The target was human ISG20L2, with this sequence: PRKMVAIDCEMVGTGPKGHVSSLARCSIVNYNGDVLYDEYILPPCHIVDYRTRWSGIRKQHMVNATPFKIARGQILKILTGKIVVGHAIHNDFKALQYFHPKSLTRDTSHIPPLNRKADCPENATMSLKHLTKKLLNRDIQVGKSGHSSVEDAQATMELYKLVEVEWEEHLARNPP

The starting antibody Fv, with its heavy chain (HC) and light chain (LC) each numbered sequentially, was: VH: QVQLVQSGAEVKKPGASVKVSCKASGYTFTDYYMHWVRQAPGQGLEWVGWINPDSGGTFYAQKFRGRVTMTRDTSISTAYMELSRLRSDDTAVYYCARGDYYYGYEFDLWGRGTLVTVSS VL: QAVLTQPPSVSGAPGQRVTISCTGSSSNIGAGYDVHWYQQLPGTAPKLLIYDNSNRPSGVPDRFSGSKSGTSASLAITGLQAEDEADYYCQSYDSSLSAWVFGGGTQLTVL

The two are predicted to dock like this:
Amino acid sequence: PRKMVAIDCEMVGTGPKGHVSSLARCSIVNYNGDVLYDEYILPPCHIVDYRTRWSGIRKQHMVNATPFKIARGQILKILTGKIVVGHAIHNDFKALQYFHPKSLTRDTSHIPPLNRKADCPENATMSLKHLTKKLLNRDIQVGKSGHSSVEDAQATMELYKLVEVEWEEHLARNPP
Amino acid sequence: QVQLVQSGAEVKKPGASVKVSCKASGYTFTDYYMHWVRQAPGQGLEWVGWINPDSGGTFYAQKFRGRVTMTRDTSISTAYMELSRLRSDDTAVYYCARGDYYYGYEFDLWGRGTLVTVSS
Amino acid sequence: QAVLTQPPSVSGAPGQRVTISCTGSSSNIGAGYDVHWYQQLPGTAPKLLIYDNSNRPSGVPDRFSGSKSGTSASLAITGLQAEDEADYYCQSYDSSLSAWVFGGGTQLTVL
Repeated sequence: PRKMVAIDCEMVGTGPKGHVSSLARCSIVNYNGDVLYDEYILPPCHIVDYRTRWSGIRKQHMVNATPFKIARGQILKILTGKIVVGHAIHNDFKALQYFHPKSLTRDTSHIPPLNRKADCPENATMSLKHLTKKLLNRDIQVGKSGHSSVEDAQATMELYKLVEVEWEEHLARNPP
Repeated sequence: QVQLVQSGAEVKKPGASVKVSCKASGYTFTDYYMHWVRQAPGQGLEWVGWINPDSGGTFYAQKFRGRVTMTRDTSISTAYMELSRLRSDDTAVYYCARGDYYYGYEFDLWGRGTLVTVSS
Repeated sequence: QAVLTQPPSVSGAPGQRVTISCTGSSSNIGAGYDVHWYQQLPGTAPKLLIYDNSNRPSGVPDRFSGSKSGTSASLAITGLQAEDEADYYCQSYDSSLSAWVFGGGTQLTVL
């Protein structure tokens, strides 16, 4: 059976000078955009830089956040056996310390038919914000309080649906 | 059953190093942070740092950076704390304590402590 | 010295109520970080008494209770008993120090 979810993650800075990206929020939505998972996640290392302008993460969010190891287990149970859609999704998998099978992964930042629909060069890496505005007539990531991973996951699923039939057929003919 | 068993008391001279061990039993060692806390005679508790036994990642209180190293051996469920360039004011009981990984990082299980005496 | 401030000592008679205060700042308790309490009986390791401000672990009597407000926390002990004579420490996280921090400890004497 066709089961598809979209994922988006927000990261904070850990490690020396805050240069390591560590998972601090993860949102997963189903095909209809319903929220299946949305948790703040406590990194296993000290947070050096909350990166709040982009991440939306504040120290209060970490007070009762789900520890990384537990959150990772919960997330992987949801992803297992499903087609997982994301935008620049390799960053999300890196933060999860997990890489989903390529045959079940869909990255809206690297789908040439999606770029064509947006009147963008087929091989360009377009931001989620740009594609969402062009193709869905919706503004996301508005303001300076940071991104919403729920909003971004929902937008990612809607974008994929625009090219789903064509791209799934392409992948069937050209397995990764 | 669920317990932390620490190595025995140590007597050291200034400038030496000490390595204290903490063996976990009765729970999954890699699921919980291990913290180290010391208590000088007649004094309060002072946090030294933590190690994540799963990743090996560490974080030390600023006062101890450059002198403390925390390691672990997951095959024997044992955490270690090594403190170098010892001074007389490092004389303390050194505790390992399991941090609840889930919320709050409260220390719900403590070893009995290891007395380290630094004297000339 | 200690980041969190506790009175050095408190005393009470059997059956009475005592409270132990724990005063922090905007970088720890005031930033929303939880407060935990430990009991240390003479010659023993500390034992978790209260976690996440007000929760009791299994085996801790309900005469021990905790609360948090603003930049401070409080441990209350009702029905004081002789075996409650111990040192009590509060603990939280401090974002400016990037460290778990303890109060200086409070010696409880049961008269």

All structures and effects described here were computed, and none was confirmed by experiment.

The first mutant combined HC Gly57→Asp in CDR-H2 with HC Tyr102→Ser in CDR-H3, and was predicted to bind as poorly as the starting design. Neither antibody could be placed reliably on the target, so there were no contacts to compare. The starting design remained the current lead.

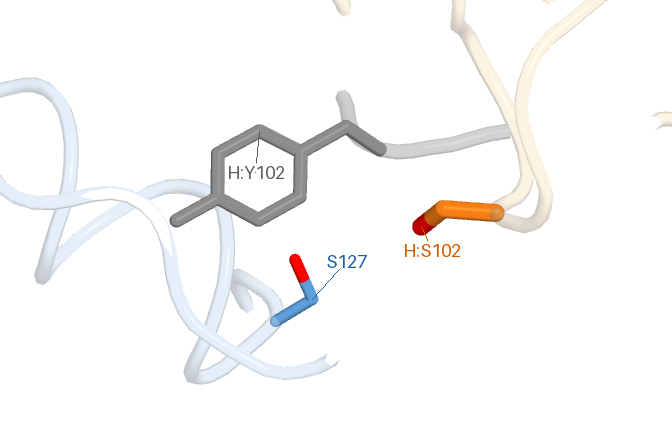
HC Tyr102→Ser is shown near target Ser127, with the old binder overlaid on the new pose, the old side chain gray, the new one orange and target residues blue. Throughout, dashed lines are the polar contacts of just the one model drawn; only those that persist from model to model count as bonds in the text.

Next, HC Gly99→Glu and HC Tyr102→Ser in CDR-H3, together with LC Ser98→Glu in CDR-L3, left predicted binding just as weak. The added acidic side chains did not produce a dependable binding mode in this combination.

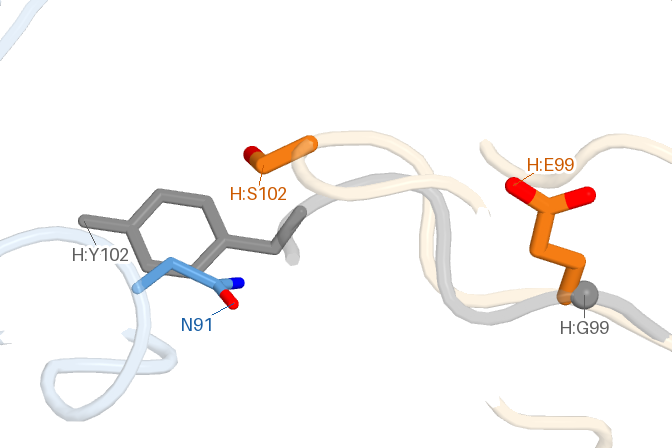
HC Tyr102→Ser and HC Gly99→Glu are overlaid near target Asn91.

Pairing HC Asn52→Asp in CDR-H2 with HC Tyr102→Ser also made no difference to predicted binding. Aspartate added a charge while keeping roughly the shape of asparagine, but the antibody's placement stayed uncertain.

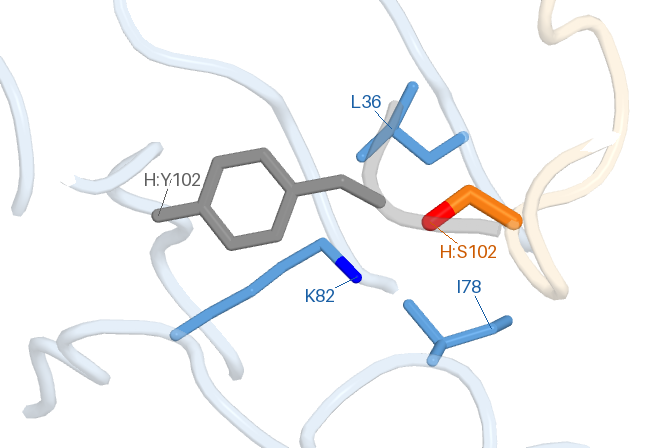
HC Tyr102→Ser is overlaid near target Leu36, Ile78 and Lys82.

HC Tyr102→Ser with LC Gly32→Asp in CDR-L1 was likewise predicted to be no better. Replacing a flexible glycine with a charged residue again gave no interface trustworthy enough to interpret.

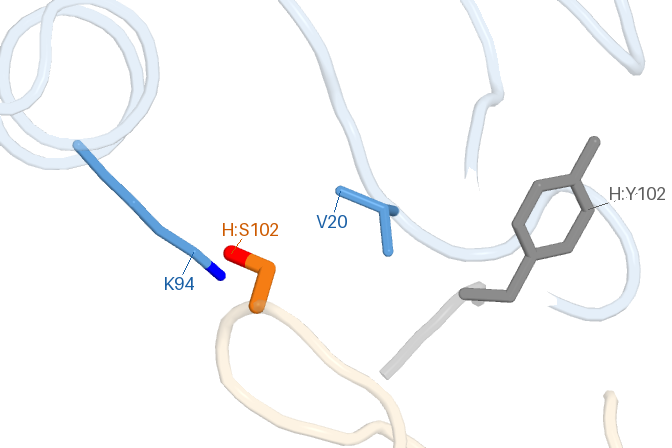
HC Tyr102→Ser is overlaid near target Val20 and Lys94.

The mutant carrying HC Tyr102→Ser and LC Ser95→Tyr stayed at the same poor level of predicted binding. Removing an aromatic ring from CDR-H3 and adding one to CDR-L3 left the pose unresolved, so the starting design was still the current lead.

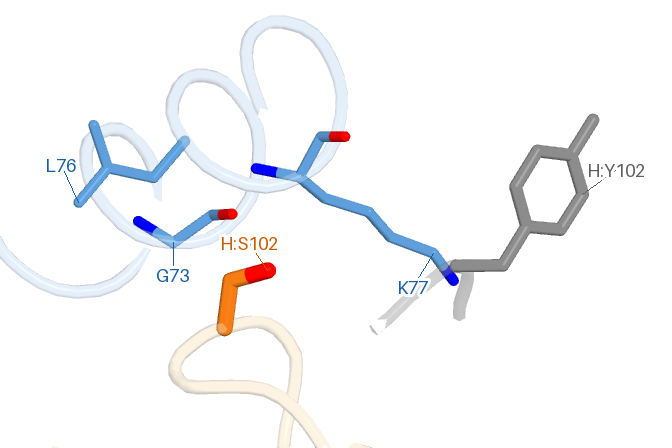
HC Tyr102→Ser is overlaid near target Gly73, Leu76 and Lys77.

HC Asn52→Asp, LC Asp34→Glu and LC Ser98→Glu together were predicted to improve binding greatly. Where there had been no reliable pose, there was now a defined interface. LC Glu34 in CDR-L1 hydrogen-bonded to the backbone of target Lys102 and Ser103 and lay against that lysine. LC Glu98 formed a salt bridge with Arg72 on a target helix, while HC Asp52 only grazed target Lys94.

Acidic groups plausibly suited this basic surface, and glutamate's extra methylene may have let LC Glu34 reach the loop backbone. The other two substitutions had each appeared earlier without benefit, but with different partners, so no single change could take the credit. All three were carried forward in the current lead.

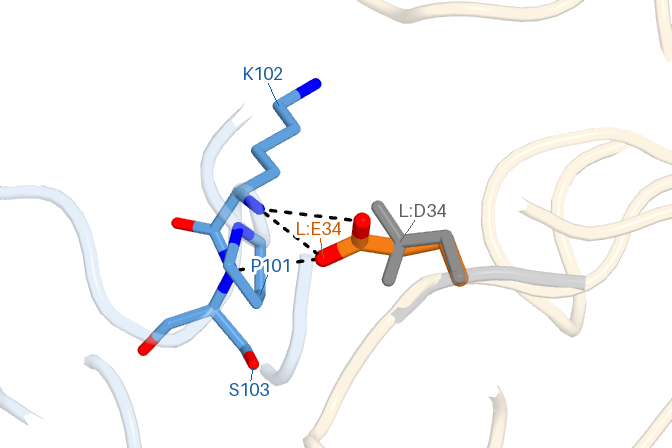
LC Asp34→Glu is overlaid near target Pro101, Lys102 and Ser103.

On that background, HC Asp31→Asn, HC Tyr102→Ser and LC Ser95→Ile were predicted to improve binding further. LC Ser95 had made no lasting contact, whereas isoleucine rested against target Thr80 and Tyr98, a reasonable setting for a branched nonpolar side chain. HC Ser102 touched target His90 as the tyrosine had, and HC position 31 in CDR-H1 had no stable partner in either form. The added packing was a plausible source of the gain, though it was not tested alone. This mutant became the current lead.

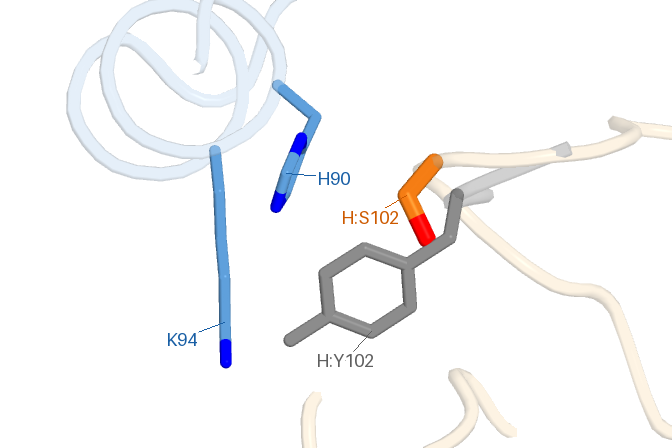
HC Tyr102→Ser is shown with target His90 and Lys94.

LC Ala31→Trp in CDR-L1 was predicted to impair binding. The alanine had only brushed target Arg2, Pro101 and Leu104, while tryptophan pressed against target Thr80, His100 and Pro101. HC Tyr103 also gained packing and a hydrogen bond with target Asp107. However, LC Ile95 lost its contacts with target Thr80 and Tyr98. The bulky indole may have crowded out a neighbor that used this patch better, and the substitution was dropped.

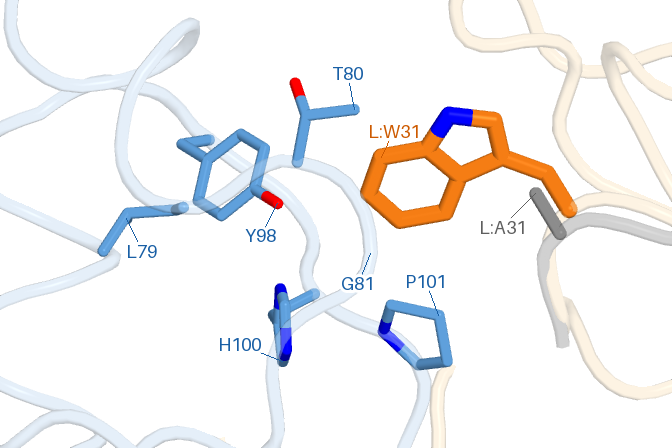
LC Ala31→Trp is shown with target Thr80, Tyr98, His100 and Pro101.

With LC Gly32→Ala alone, predicted binding was essentially unchanged. Glycine's backbone hydrogen bond to target Ser103 gave way to alanine packing against target Pro101 and Leu104. Trading a polar contact for a small nonpolar one apparently came out even, and the current lead stood.

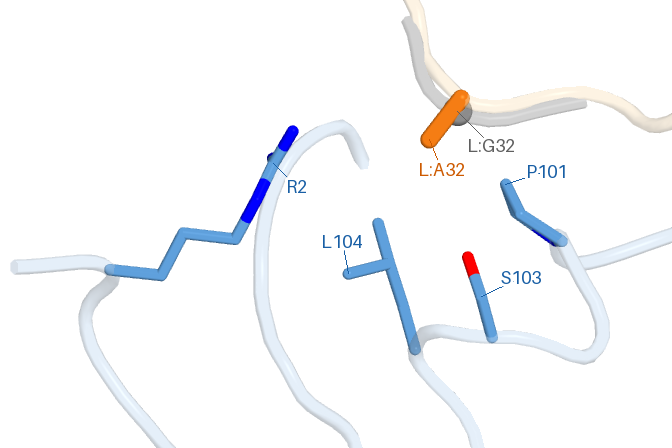
LC Gly32→Ala is shown with target Arg2, Pro101, Ser103 and Leu104.

The combination of HC Asn31→Asp, LC Glu34→Asp and LC Ile95→Tyr was predicted to impair binding severely. LC Glu34 had lain against target Pro101 and Lys102 and hydrogen-bonded to the backbone of Lys102 and Ser103, but aspartate held none of these contacts. LC Tyr95 similarly lost the isoleucine's hold on target Thr80 and Tyr98. The antibody shifted, and HC Tyr103 lost its backbone hydrogen bond to target Lys102. HC position 31 remained without a stable contact.

Aspartate may have been too short despite having the same charge, or tyrosine too large for its site. The mutant could not separate these possibilities and was discarded.

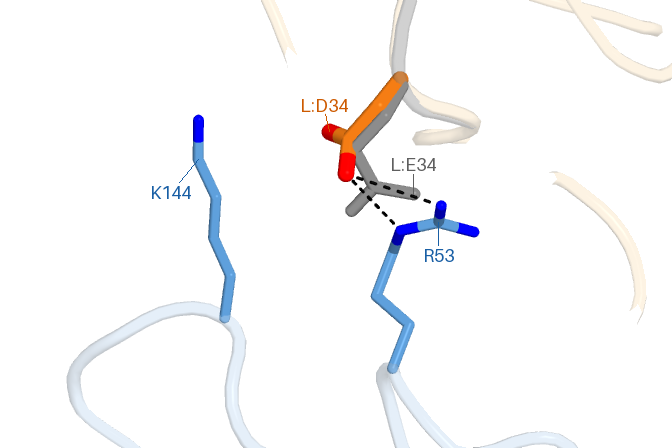
LC Glu34→Asp is overlaid near target Arg53 and Lys144.

LC Gly32→Ala, joined by LC Ser54→Asn and LC Asn55→Lys in CDR-L2, was predicted to improve binding slightly. Alanine again exchanged the bond to target Ser103 for contact with Pro101 and Leu104, and LC position 54 had no steady partner before or after. LC Asn55 had scarcely reached target Pro176, whereas the longer lysine hydrogen-bonded to the backbone of Pro175 and Pro176 at the end of the target chain.

That lysine also sat near target Lys102, where repulsion may have limited the benefit. Since the alanine alone had been neutral, the CDR-L2 changes probably contributed. All three substitutions entered the current lead.

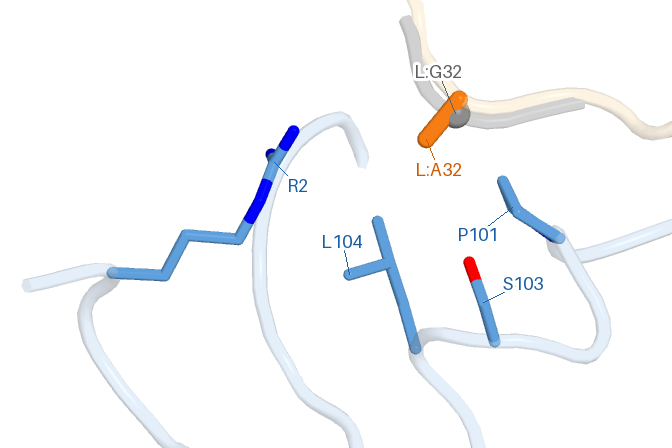
LC Gly32→Ala is shown beside target Arg2, Pro101, Ser103 and Leu104.

LC Asp52→Tyr in CDR-L2 had little effect on predicted binding. A salt bridge to target Lys102 became a hydrogen bond and packing with the same lysine. Elsewhere, HC Tyr101 gained contact with target Phe93 and hydrogen bonds to the backbone of Phe93 and Lys94. In exchange, HC Asp52 and HC Asp54 lost their salt bridges to target Lys94, and HC Ser55 came away from target Val20. Gains and losses seemed to cancel, and the aspartate was retained.

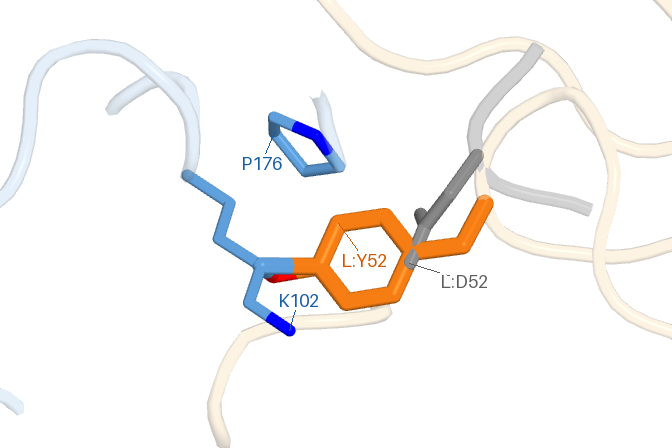
LC Asp52→Tyr is shown with target Lys102 and Pro176.

A mutant with HC Arg65→Glu, LC Ala32→Gly and LC His36→Tyr was predicted to bind about as well as the current lead. Neither HC position 65 in the framework nor LC position 36 in CDR-L1 engaged the target consistently, whichever residue was present. Glycine recovered its backbone bond to target Ser103 and gave up Pro101 and Leu104, consistent with the even trade seen earlier. None of these changes was kept.

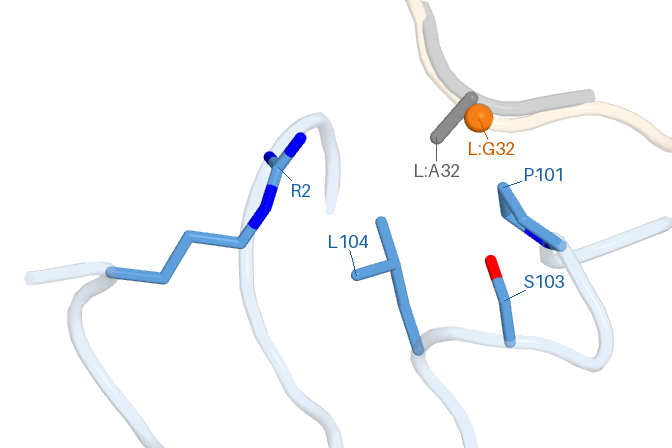
LC Ala32→Gly is shown with target Arg2, Pro101, Ser103 and Leu104.

LC Trp100→Ile in CDR-L3 was also roughly neutral for predicted binding. The smaller side chain lost tryptophan's contact with target Phe99. HC Trp50 left that ring too, HC Ser102 left target His90, and HC Tyr103 lost its backbone bond to target Lys102. HC Tyr103 instead settled against target Ile89, Lys102 and Thr105, which may have compensated. The current lead kept its tryptophan.

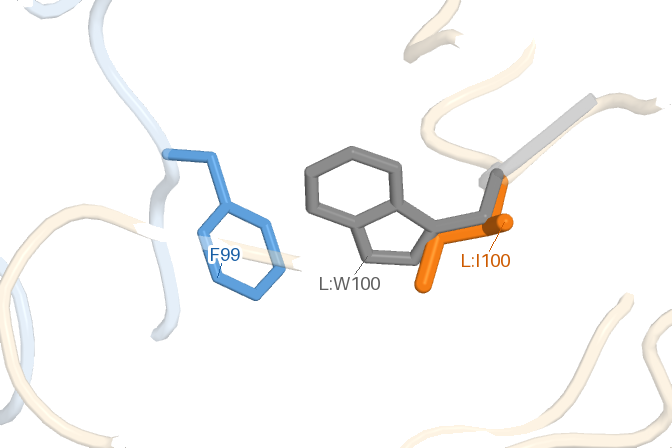
LC Trp100→Ile is shown with target Phe99.

HC Arg65→Glu and LC His36→Tyr, this time with LC Ala32 in place, left predicted binding about where it was. Neither position made a persistent contact before or after, which fitted the lack of effect, and the pair was not adopted.

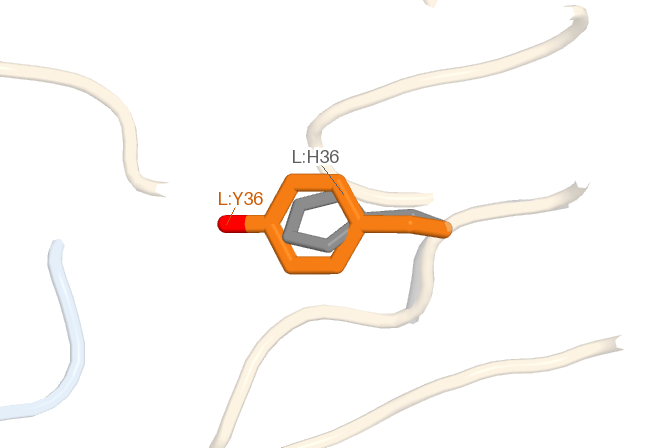
LC His36→Tyr is shown with no target residue close enough to draw.

The best design overall was therefore the mutant that added LC Gly32→Ala, Ser54→Asn and Asn55→Lys. It also carried HC Asp31→Asn, Asn52→Asp and Tyr102→Ser, along with LC Asp34→Glu, Ser95→Ile and Ser98→Glu. Its interface was modelled with confidence, and it was predicted to bind far better than the start.

Its sequence was: VH: QVQLVQSGAEVKKPGASVKVSCKASGYTFTNYYMHWVRQAPGQGLEWVGWIDPDSGGTFYAQKFRGRVTMTRDTSISTAYMELSRLRSDDTAVYYCARGDYSYGYEFDLWGRGTLVTVSS VL: QAVLTQPPSVSGAPGQRVTISCTGSSSNIGAAYEVHWYQQLPGTAPKLLIYDNNKRPSGVPDRFSGSKSGTSASLAITGLQAEDEADYYCQSYDISLEAWVFGGGTQLTVL

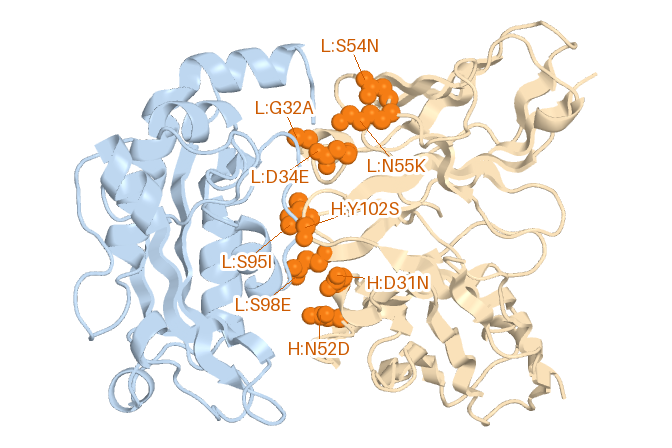
The whole final complex is shown with the target pale blue, the binder pale orange and the side chains that differ from the start as orange spheres.

The predictions favored acidic side chains facing the target's basic residues. LC Glu34 reached the backbone of target Lys102 and Ser103, LC Glu98 paired with target Arg72, LC Asp52 with target Lys102, and HC Asp52 and HC Asp54 with target Lys94. Glutamate at LC position 34 arrived with the largest gain and left with the largest loss, though always alongside other changes. The lysine salt bridges could be traded for other contacts at little predicted cost.

The favored interface also surrounded target Phe99 with aromatic rings from HC Tyr33, Trp50 and Tyr105 and LC Tyr33, Tyr93 and Trp100, although the last tolerated isoleucine. HC Tyr101 and HC Tyr103 extended the contact to target Lys94 and His110. Around this core, the better models had a branched nonpolar residue at LC position 95 against target Tyr98, glycine or alanine at LC position 32 and, more tentatively, lysine at LC position 55. The predictions argued against a bulky tryptophan at LC position 31, and against shortening LC Glu34 while enlarging LC Ile95 to tyrosine.